# Side chains at a minibinder interface with a RelE/ParE toxin

The target is a bacterial RelE/ParE family toxin from a type II toxin-antitoxin system.

Target sequence: MEVRLHPLARSELARAPMGERRAIANAIDKLAVSGAQLAYSHSSAVQGASGLRELRPRAGRSPWRAFYRRAGEMLVVAAIGPEAQADPRGFRRAVEDALARLTESSD

Starting binder sequence: QSGLTTEELGQLMTQLFDEAENEVNARGASRSELDRLGEKFFERWQRATSRAEKRRVLRDTVRALDRFLRRLRAQ

Co-folded model of the target and the binder:
Amino acid sequence: MEVRLHPLARSELARAPMGERRAIANAIDKLAVSGAQLAYSHSSAVQGASGLRELRPRAGRSPWRAFYRRAGEMLVVAAIGPEAQADPRGFRRAVEDALARLTESSD
Amino acid sequence: QSGLTTEELGQLMTQLFDEAENEVNARGASRSELDRLGEKFFERWQRATSRAEKRRVLRDTVRALDRFLRRLRAQ
Repeated sequence: MEVRLHPLARSELARAPMGERRAIANAIDKLAVSGAQLAYSHSSAVQGASGLRELRPRAGRSPWRAFYRRAGEMLVVAAIGPEAQADPRGFRRAVEDALARLTESSD
Repeated sequence: QSGLTTEELGQLMTQLFDEAENEVNARGASRSELDRLGEKFFERWQRATSRAEKRRVLRDTVRALDRFLRRLRAQ
């Protein structure tokens, strides 16, 4: 399944440490192979954000997340940010950013 | 499960994985069996090459998740 990064998510990925960029890239590759069927422990629903999922690099051992949603025949990675336990405020901001970016892209 | 399309089975499986994770978290239960179910699904899905094989992987995983959830809720 095709996976596209929103330009702002691509910028956020570029700012991640090199080791974490590789882990995120590997997780995106798994997402492309499995598509909508990518599940625990590589992907989880984002509570309170219908349709939004968090991609979990290294099966969740990375503190980084990629937030994505299905858009037709594609999956769109809309934000890169921290996991909730590591940085609750950063997590909330990334989720809000992802939702806003996905709404703007839909319009 | 009989009568569902392969796409509908995939959606059901994903929903059951999300539900199982929420139940484990809410109860403070061990994650070990759910971890094994997730890794087993991923390995089988990657190896599956035919529609029939993929459908079987989804069906088996849904059944295993249903059993896991029933056991968890009976505690």

All structures and binding changes here come from a computer's prediction of each variant's interface, not from measurement.

## Helix 1 near the target's Arg53

The first step puts isoleucine in place of the binder's Thr14, and predicted binding is weaker. Threonine only grazes the target's Ala36, Gln37 and Arg53. The variant cannot be placed reliably on the target, so contacts do not explain the loss. The starting design remains the incumbent, the best design so far and the basis for the next step.

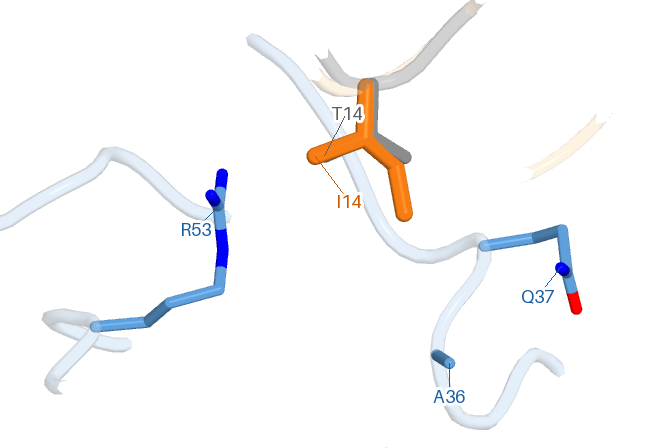
Isoleucine (orange) in place of Thr14 (gray), overlaid on the incumbent's pose, with the target's Ala36, Gln37 and Arg53 in blue. Here and below, any dashes link polar atoms that lie close in one sampled model; only those that persist from model to model count as bonds in the text.

With glutamate in place of Asp18 and asparagine in place of Gly38, the binder scores far below the incumbent. Asp18 forms a salt bridge with the target's Arg53, while Gly38, on helix 2, brushes the target's Tyr40. The variant has no dependable bound structure. A longer acid may misalign the bridge, or asparagine may crowd the tyrosine.

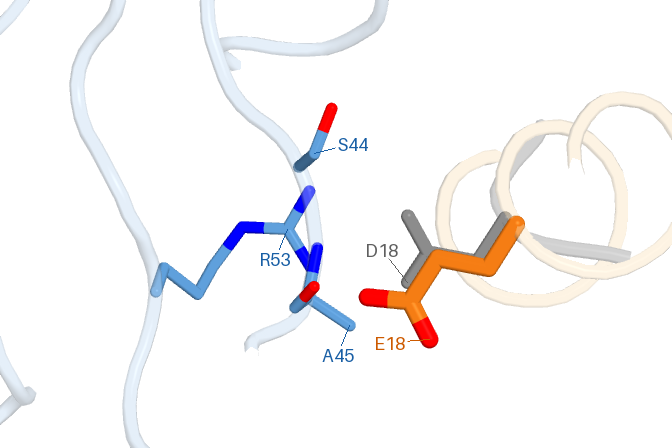
Glutamate in place of Asp18, overlaid on the incumbent's pose near the target's Ser44, Ala45 and Arg53.

Aspartate in place of Glu7, together with asparagine in place of Asp18, is predicted to be strongly deleterious. Glu7 hardly reaches the target's Arg70, and the variant's placement is again uncertain. Asparagine resembles aspartate in shape but lacks the charge for a salt bridge, making position 18 the likelier cause, though neither change is tested alone.

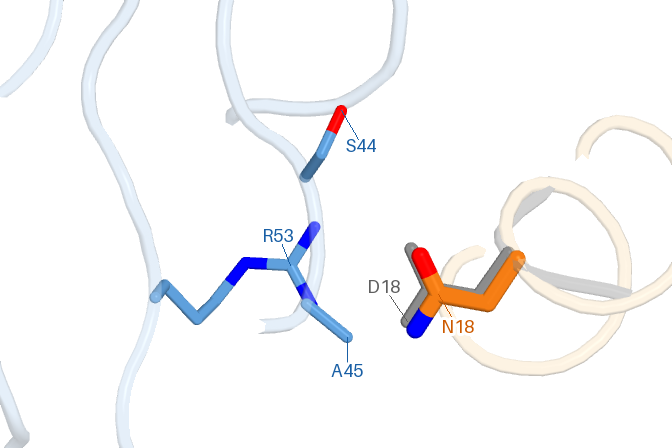
Asparagine in place of Asp18, superimposed on the incumbent's pose with the target's Ser44, Ala45 and Arg53.

## The target's loop around Gln37 and Tyr40

Glycine in place of Asp35, on helix 2, makes predicted binding much stronger. Aspartate lies against the target's Tyr40 and hydrogen bonds to it, whereas glycine scarcely meets it. The binder's Phe17 also loses contact with that ring, but its Glu39 now rests against the target's His42 and forms a hydrogen bond there. Giving up one hydrogen bond may allow a better arrangement nearby. This variant becomes the incumbent.

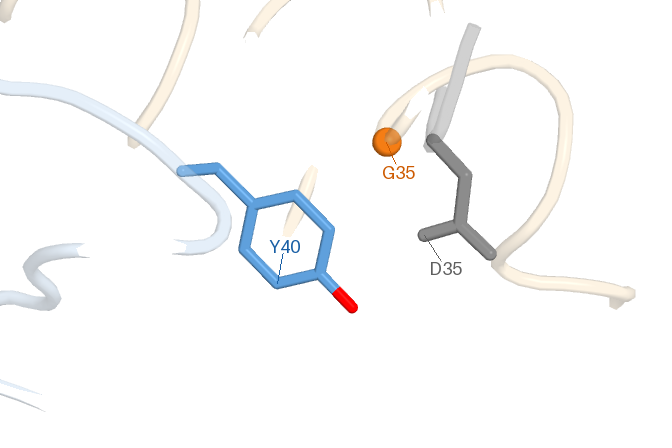
Glycine in place of Asp35, beside the target's Tyr40.

Next comes glutamine in place of Glu21, on helix 1, which scores far below the incumbent. Both side chains contact the target's Tyr40 and hydrogen bond to its Ser44. However, the binder's Arg31 now sits close to the target's Arg56, pairing like charges. Glutamate's negative charge probably helps to balance this positive region.

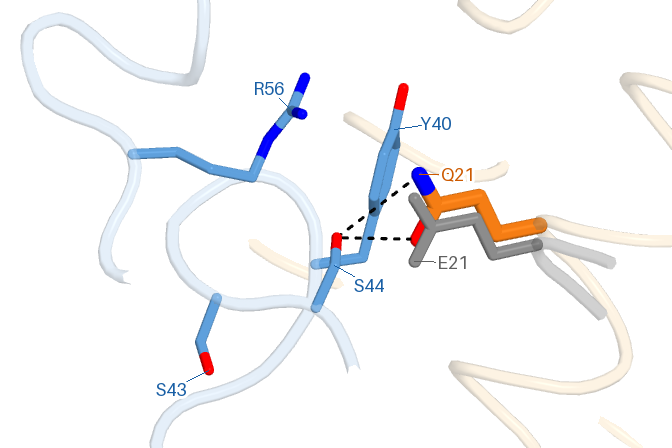
Glutamine in place of Glu21, with the target's Tyr40, Ser43, Ser44 and Arg56.

Alanine in place of Leu12 and glutamine in place of Met13 are together predicted to be beneficial. Position 12 has no consistent target contact in either form. Methionine leans on the target's Gln37, while glutamine's amide hydrogen bonds to that residue's backbone, a plausible advantage against a loop. Elsewhere, the binder's Asn22 and Arg31 gain hydrogen bonds to the target's Gln47 and Tyr40, respectively, and its Glu39 loses close packing with the target's His42. The credit cannot be divided, and both changes are carried forward.

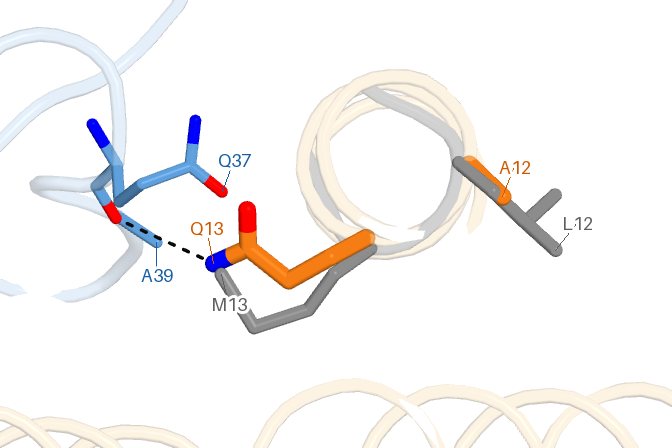
Glutamine in place of Met13 and alanine in place of Leu12, with the target's Gln37 and Ala39.

Given tryptophan in place of Phe17 and valine in place of Phe41, predicted binding is much weaker. Tryptophan keeps the contact with the target's Ala39 and extends to its Tyr40, but the short valine loses phenylalanine's contact with the target's Gln37. The binder's Phe42 and Trp45 gain contacts with the target's Val33, while its Asn22 loses a hydrogen bond and its Arg31 approaches the target's Arg56. Lost packing and charge repulsion may outweigh the gains.

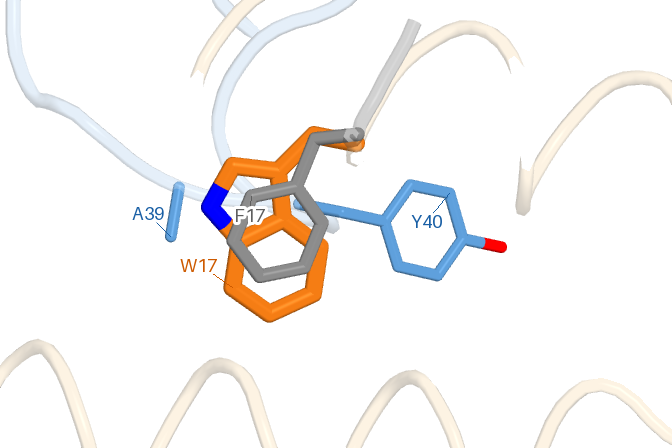
Tryptophan in place of Phe17, next to the target's Ala39 and Tyr40.

A variant with alanine in place of Glu21 and methionine in place of Gln46 scores far below the incumbent. Position 46 touches the target's Val33 either way. Alanine still meets the target's Tyr40, but its methyl group cannot hydrogen bond to Ser44 there, and the binder's Gln13 loses its bond to the target's backbone. The result fits a need for glutamate at 21 without isolating it.

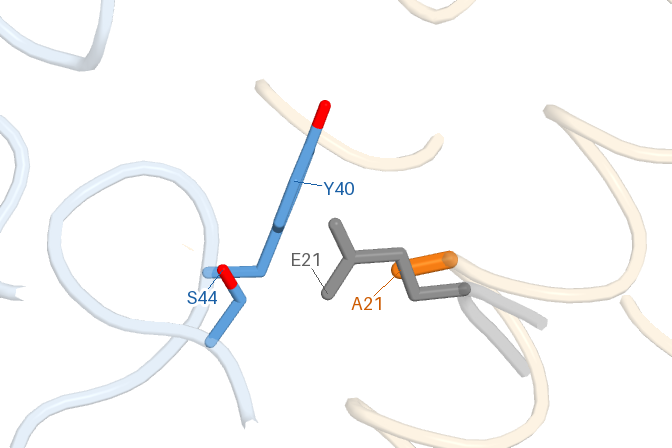
Alanine in place of Glu21, with the target's Tyr40 and Ser44.

## Helix 2 along the target's Tyr40 and His42

Lysine in place of Gly35 is predicted to be roughly neutral. Its long chain lies against the target's Tyr40, which glycine only skims. The binder's Phe17 regains that ring, while its Asn22 loses the hydrogen bond to the target's Gln47. There is evidently room for a side chain, so glycine's earlier benefit may owe more to removing aspartate than to being small. The incumbent keeps glycine.

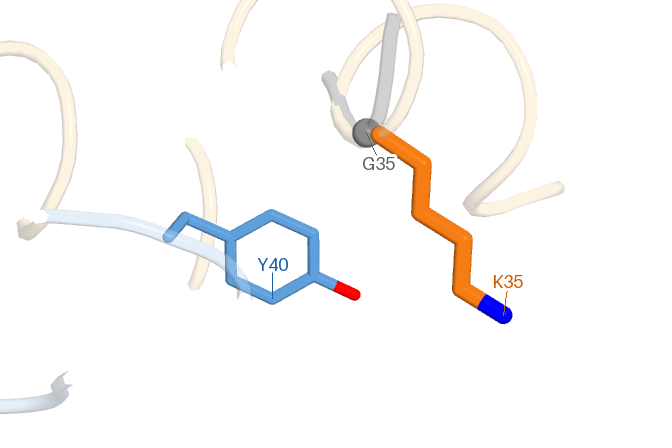
Lysine in place of Gly35, beside the target's Tyr40.

Combining glutamine in place of Glu21 with tyrosine in place of Gly35 gives much weaker predicted binding. Glutamine again preserves the contacts with the target's Tyr40 and Ser44, and the new tyrosine settles against its Ser41. The target's Tyr40 gains contact with the binder's Phe17 but loses its hydrogen bond from the binder's Arg31. Since glutamine alone is costly in an earlier step, this says little about tyrosine.

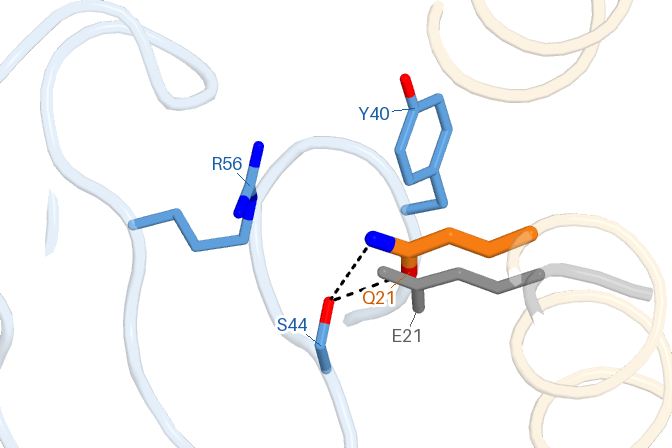
Glutamine in place of Glu21, among the target's Tyr40, Ser44 and Arg56.

Tryptophan in place of Leu34 scores far below the incumbent. Leucine presents a nonpolar surface to the target's Tyr40. The bulky double ring may not fit that space, although the variant yields no trustworthy complex in which to check.

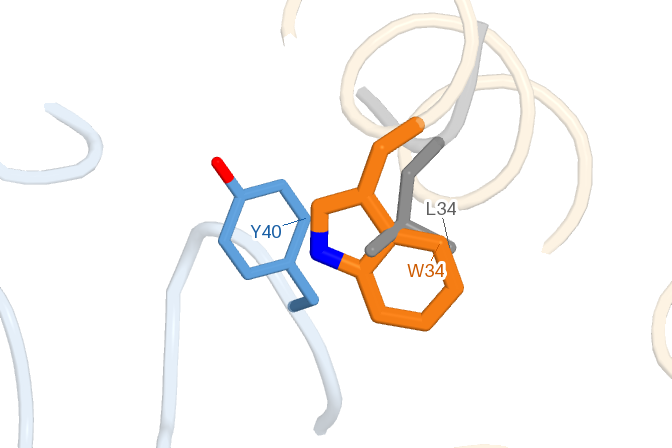
Tryptophan in place of Leu34, overlaid on the incumbent's pose at the target's Tyr40.

Alanine in place of Glu39 is predicted to be strongly deleterious. The hydrogen bond to the target's His42 disappears, and alanine makes no lasting contact of its own. The binder's Arg31 also loses its bond to the target's Tyr40. This single change suggests that a polar partner for the histidine matters.

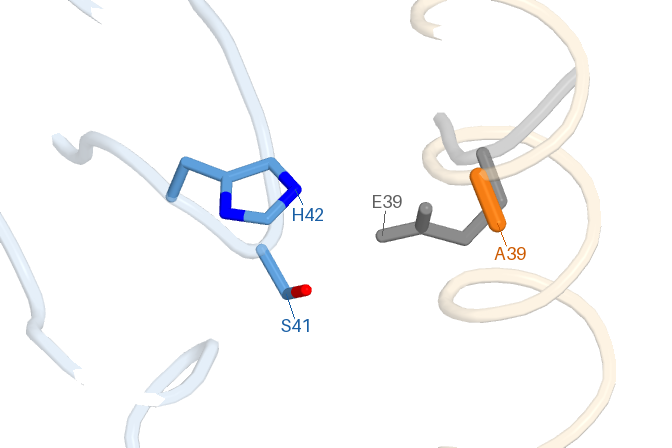
Alanine in place of Glu39, with the target's Ser41 and His42.

With serine in place of Glu39 and alanine in place of Phe41, predicted binding is much weaker. The original residues engage the target's His42 and Gln37, respectively, and the variant has no reliable placement. Both replacements may be too short to reach those partners.

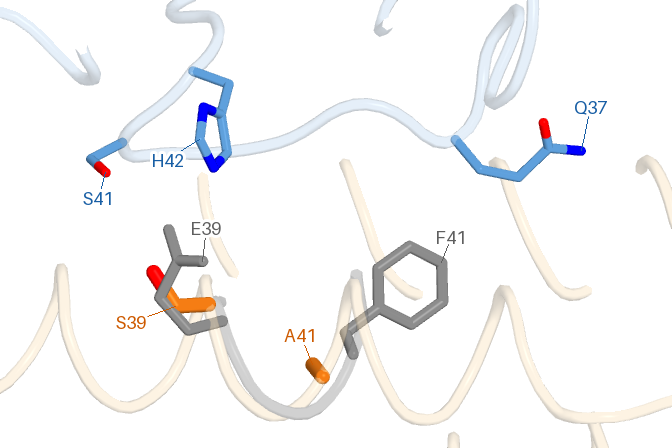
Serine in place of Glu39 and alanine in place of Phe41, overlaid on the incumbent's pose with the target's Gln37, Ser41 and His42.

Arginine in place of Gly35 scores above the incumbent and is kept. Like glycine, it makes only glancing contact with the target's Tyr40. The gains appear on helix 1, where Thr14 meets the target's Gln37, Phe17 meets its Tyr40, and Asp18 hydrogen bonds to its Ala45 backbone. Although the binder's Arg31 loses its bond to the tyrosine, the binder as a whole may sit more favorably.

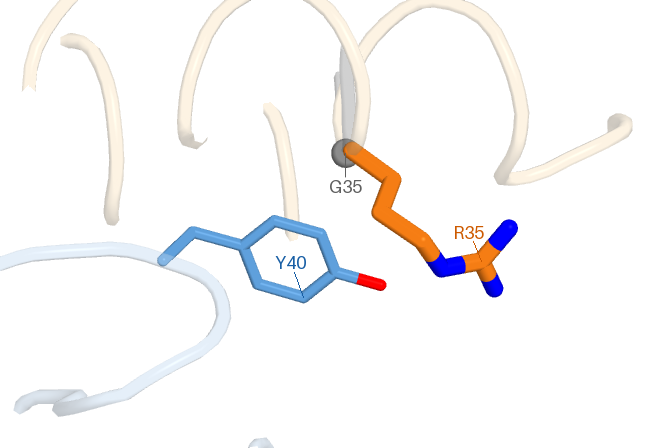
Arginine in place of Gly35, near the target's Tyr40.

## Both helices against the target's loop

Isoleucine in place of Thr14, paired with phenylalanine in place of Leu34, strengthens predicted binding. The positions keep their respective target partners, Gln37 and Tyr40, and may offer them more nonpolar surface. Other shifts look unfavorable: the target's Arg56 loses a salt bridge with the binder's Glu21 and now lies near its Arg35, while the contacts just gained by the binder's Phe17 and Asp18 disappear. The contacts therefore do not fully explain the gain. Both changes are carried forward, although isoleucine alone is predicted to be deleterious in the starting design. Either its surroundings now suit it or phenylalanine compensates.

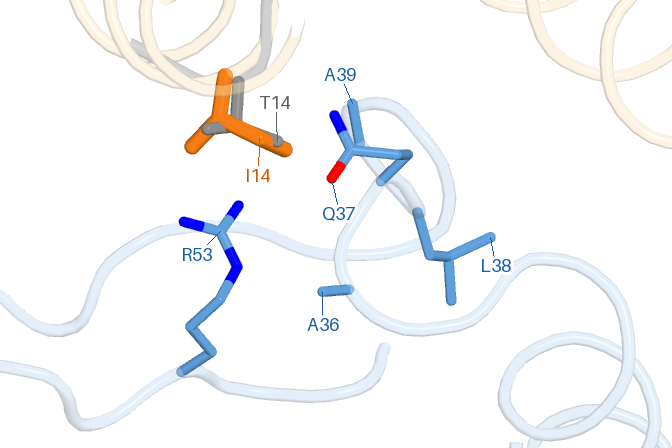
Isoleucine in place of Thr14, with the target's Ala36, Gln37, Leu38, Ala39 and Arg53.

Phenylalanine in place of Glu21 is predicted to be strongly deleterious. The ring contacts the target's Tyr40 and Ser44 but offers neither a charge nor glutamate's hydrogen bond to the serine. Filling the space appears insufficient here.

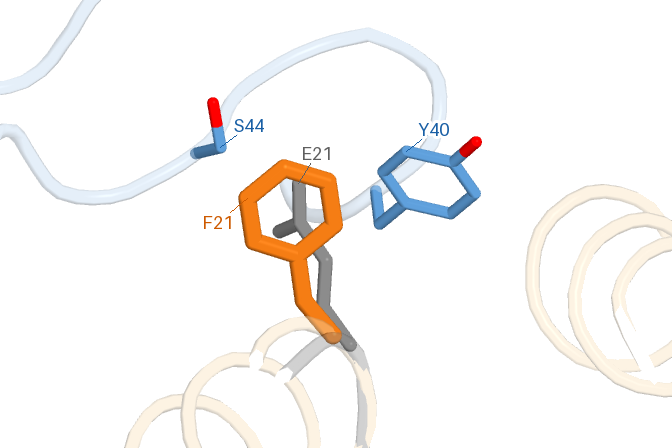
Phenylalanine in place of Glu21, beside the target's Tyr40 and Ser44.

Methionine in place of Phe34 and tyrosine in place of Phe41 leave the design scoring far below the incumbent. Methionine still touches the target's Tyr40, but the new tyrosine loses contact with its Gln37. Hydrogen bonds from the binder's Gly10 and Gln13 to that glutamine are lost, as is the one from its Glu39 to the target's His42. New contacts from the binder's Ile14, Phe17 and Arg31 apparently do not compensate. Tyrosine's hydroxyl may disturb the fit, but methionine could also contribute.

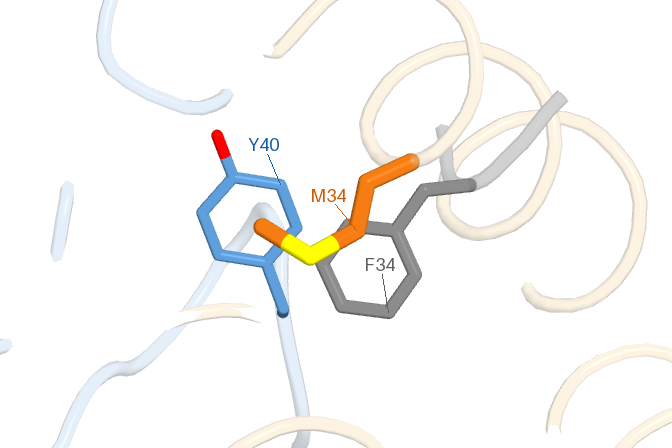
Methionine in place of Phe34, next to the target's Tyr40.

## The interface as a whole

The best design in the series carries Ala12, Gln13, Ile14, Phe34 and Arg35, and its predicted binding is much stronger than that of the start.

Its sequence: QSGLTTEELGQAQIQLFDEAENEVNARGASRSEFRRLGEKFFERWQRATSRAEKRRVLRDTVRALDRFLRRLRAQ

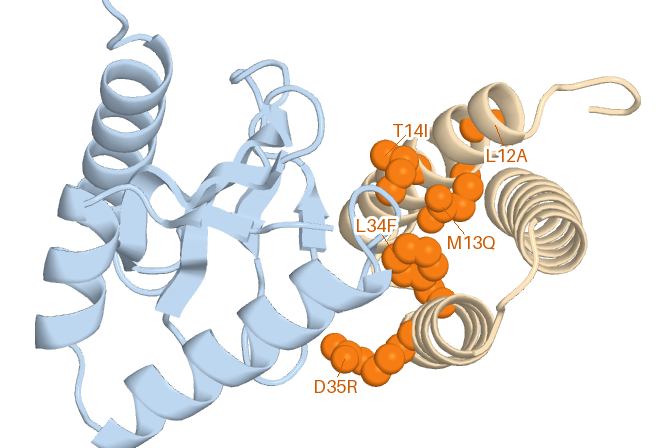
The whole final complex, with the target pale blue, the binder pale orange and side chains that differ from the start as orange spheres.

On helix 1, the predictions favor acids at positions 18 and 21. Glu21 contacts the target's Tyr40 and Ser44, and every variant replacing it scores far lower. Asp18 pairs with the target's Arg53, though its replacements are tested only alongside other changes. Polar Gln13 and nonpolar Ile14, each introduced in a pair, meet the target's Gln37, while Phe17 covers its Ala39.

On helix 2, they favor glutamate at 39 for the target's His42, leucine or phenylalanine at 34 for its Tyr40, and, on evidence from paired changes, phenylalanine at 41 for its Gln37. At 35, arginine ranks above glycine, and lysine roughly matches glycine. The binder's Phe42 and Trp45 add aromatic contacts in a confidently predicted interface, but are never varied.

The predictions argue against aspartate at 35, tryptophan at 34, an uncharged residue at 21, and side chains at 39 or 41 too short to reach the target.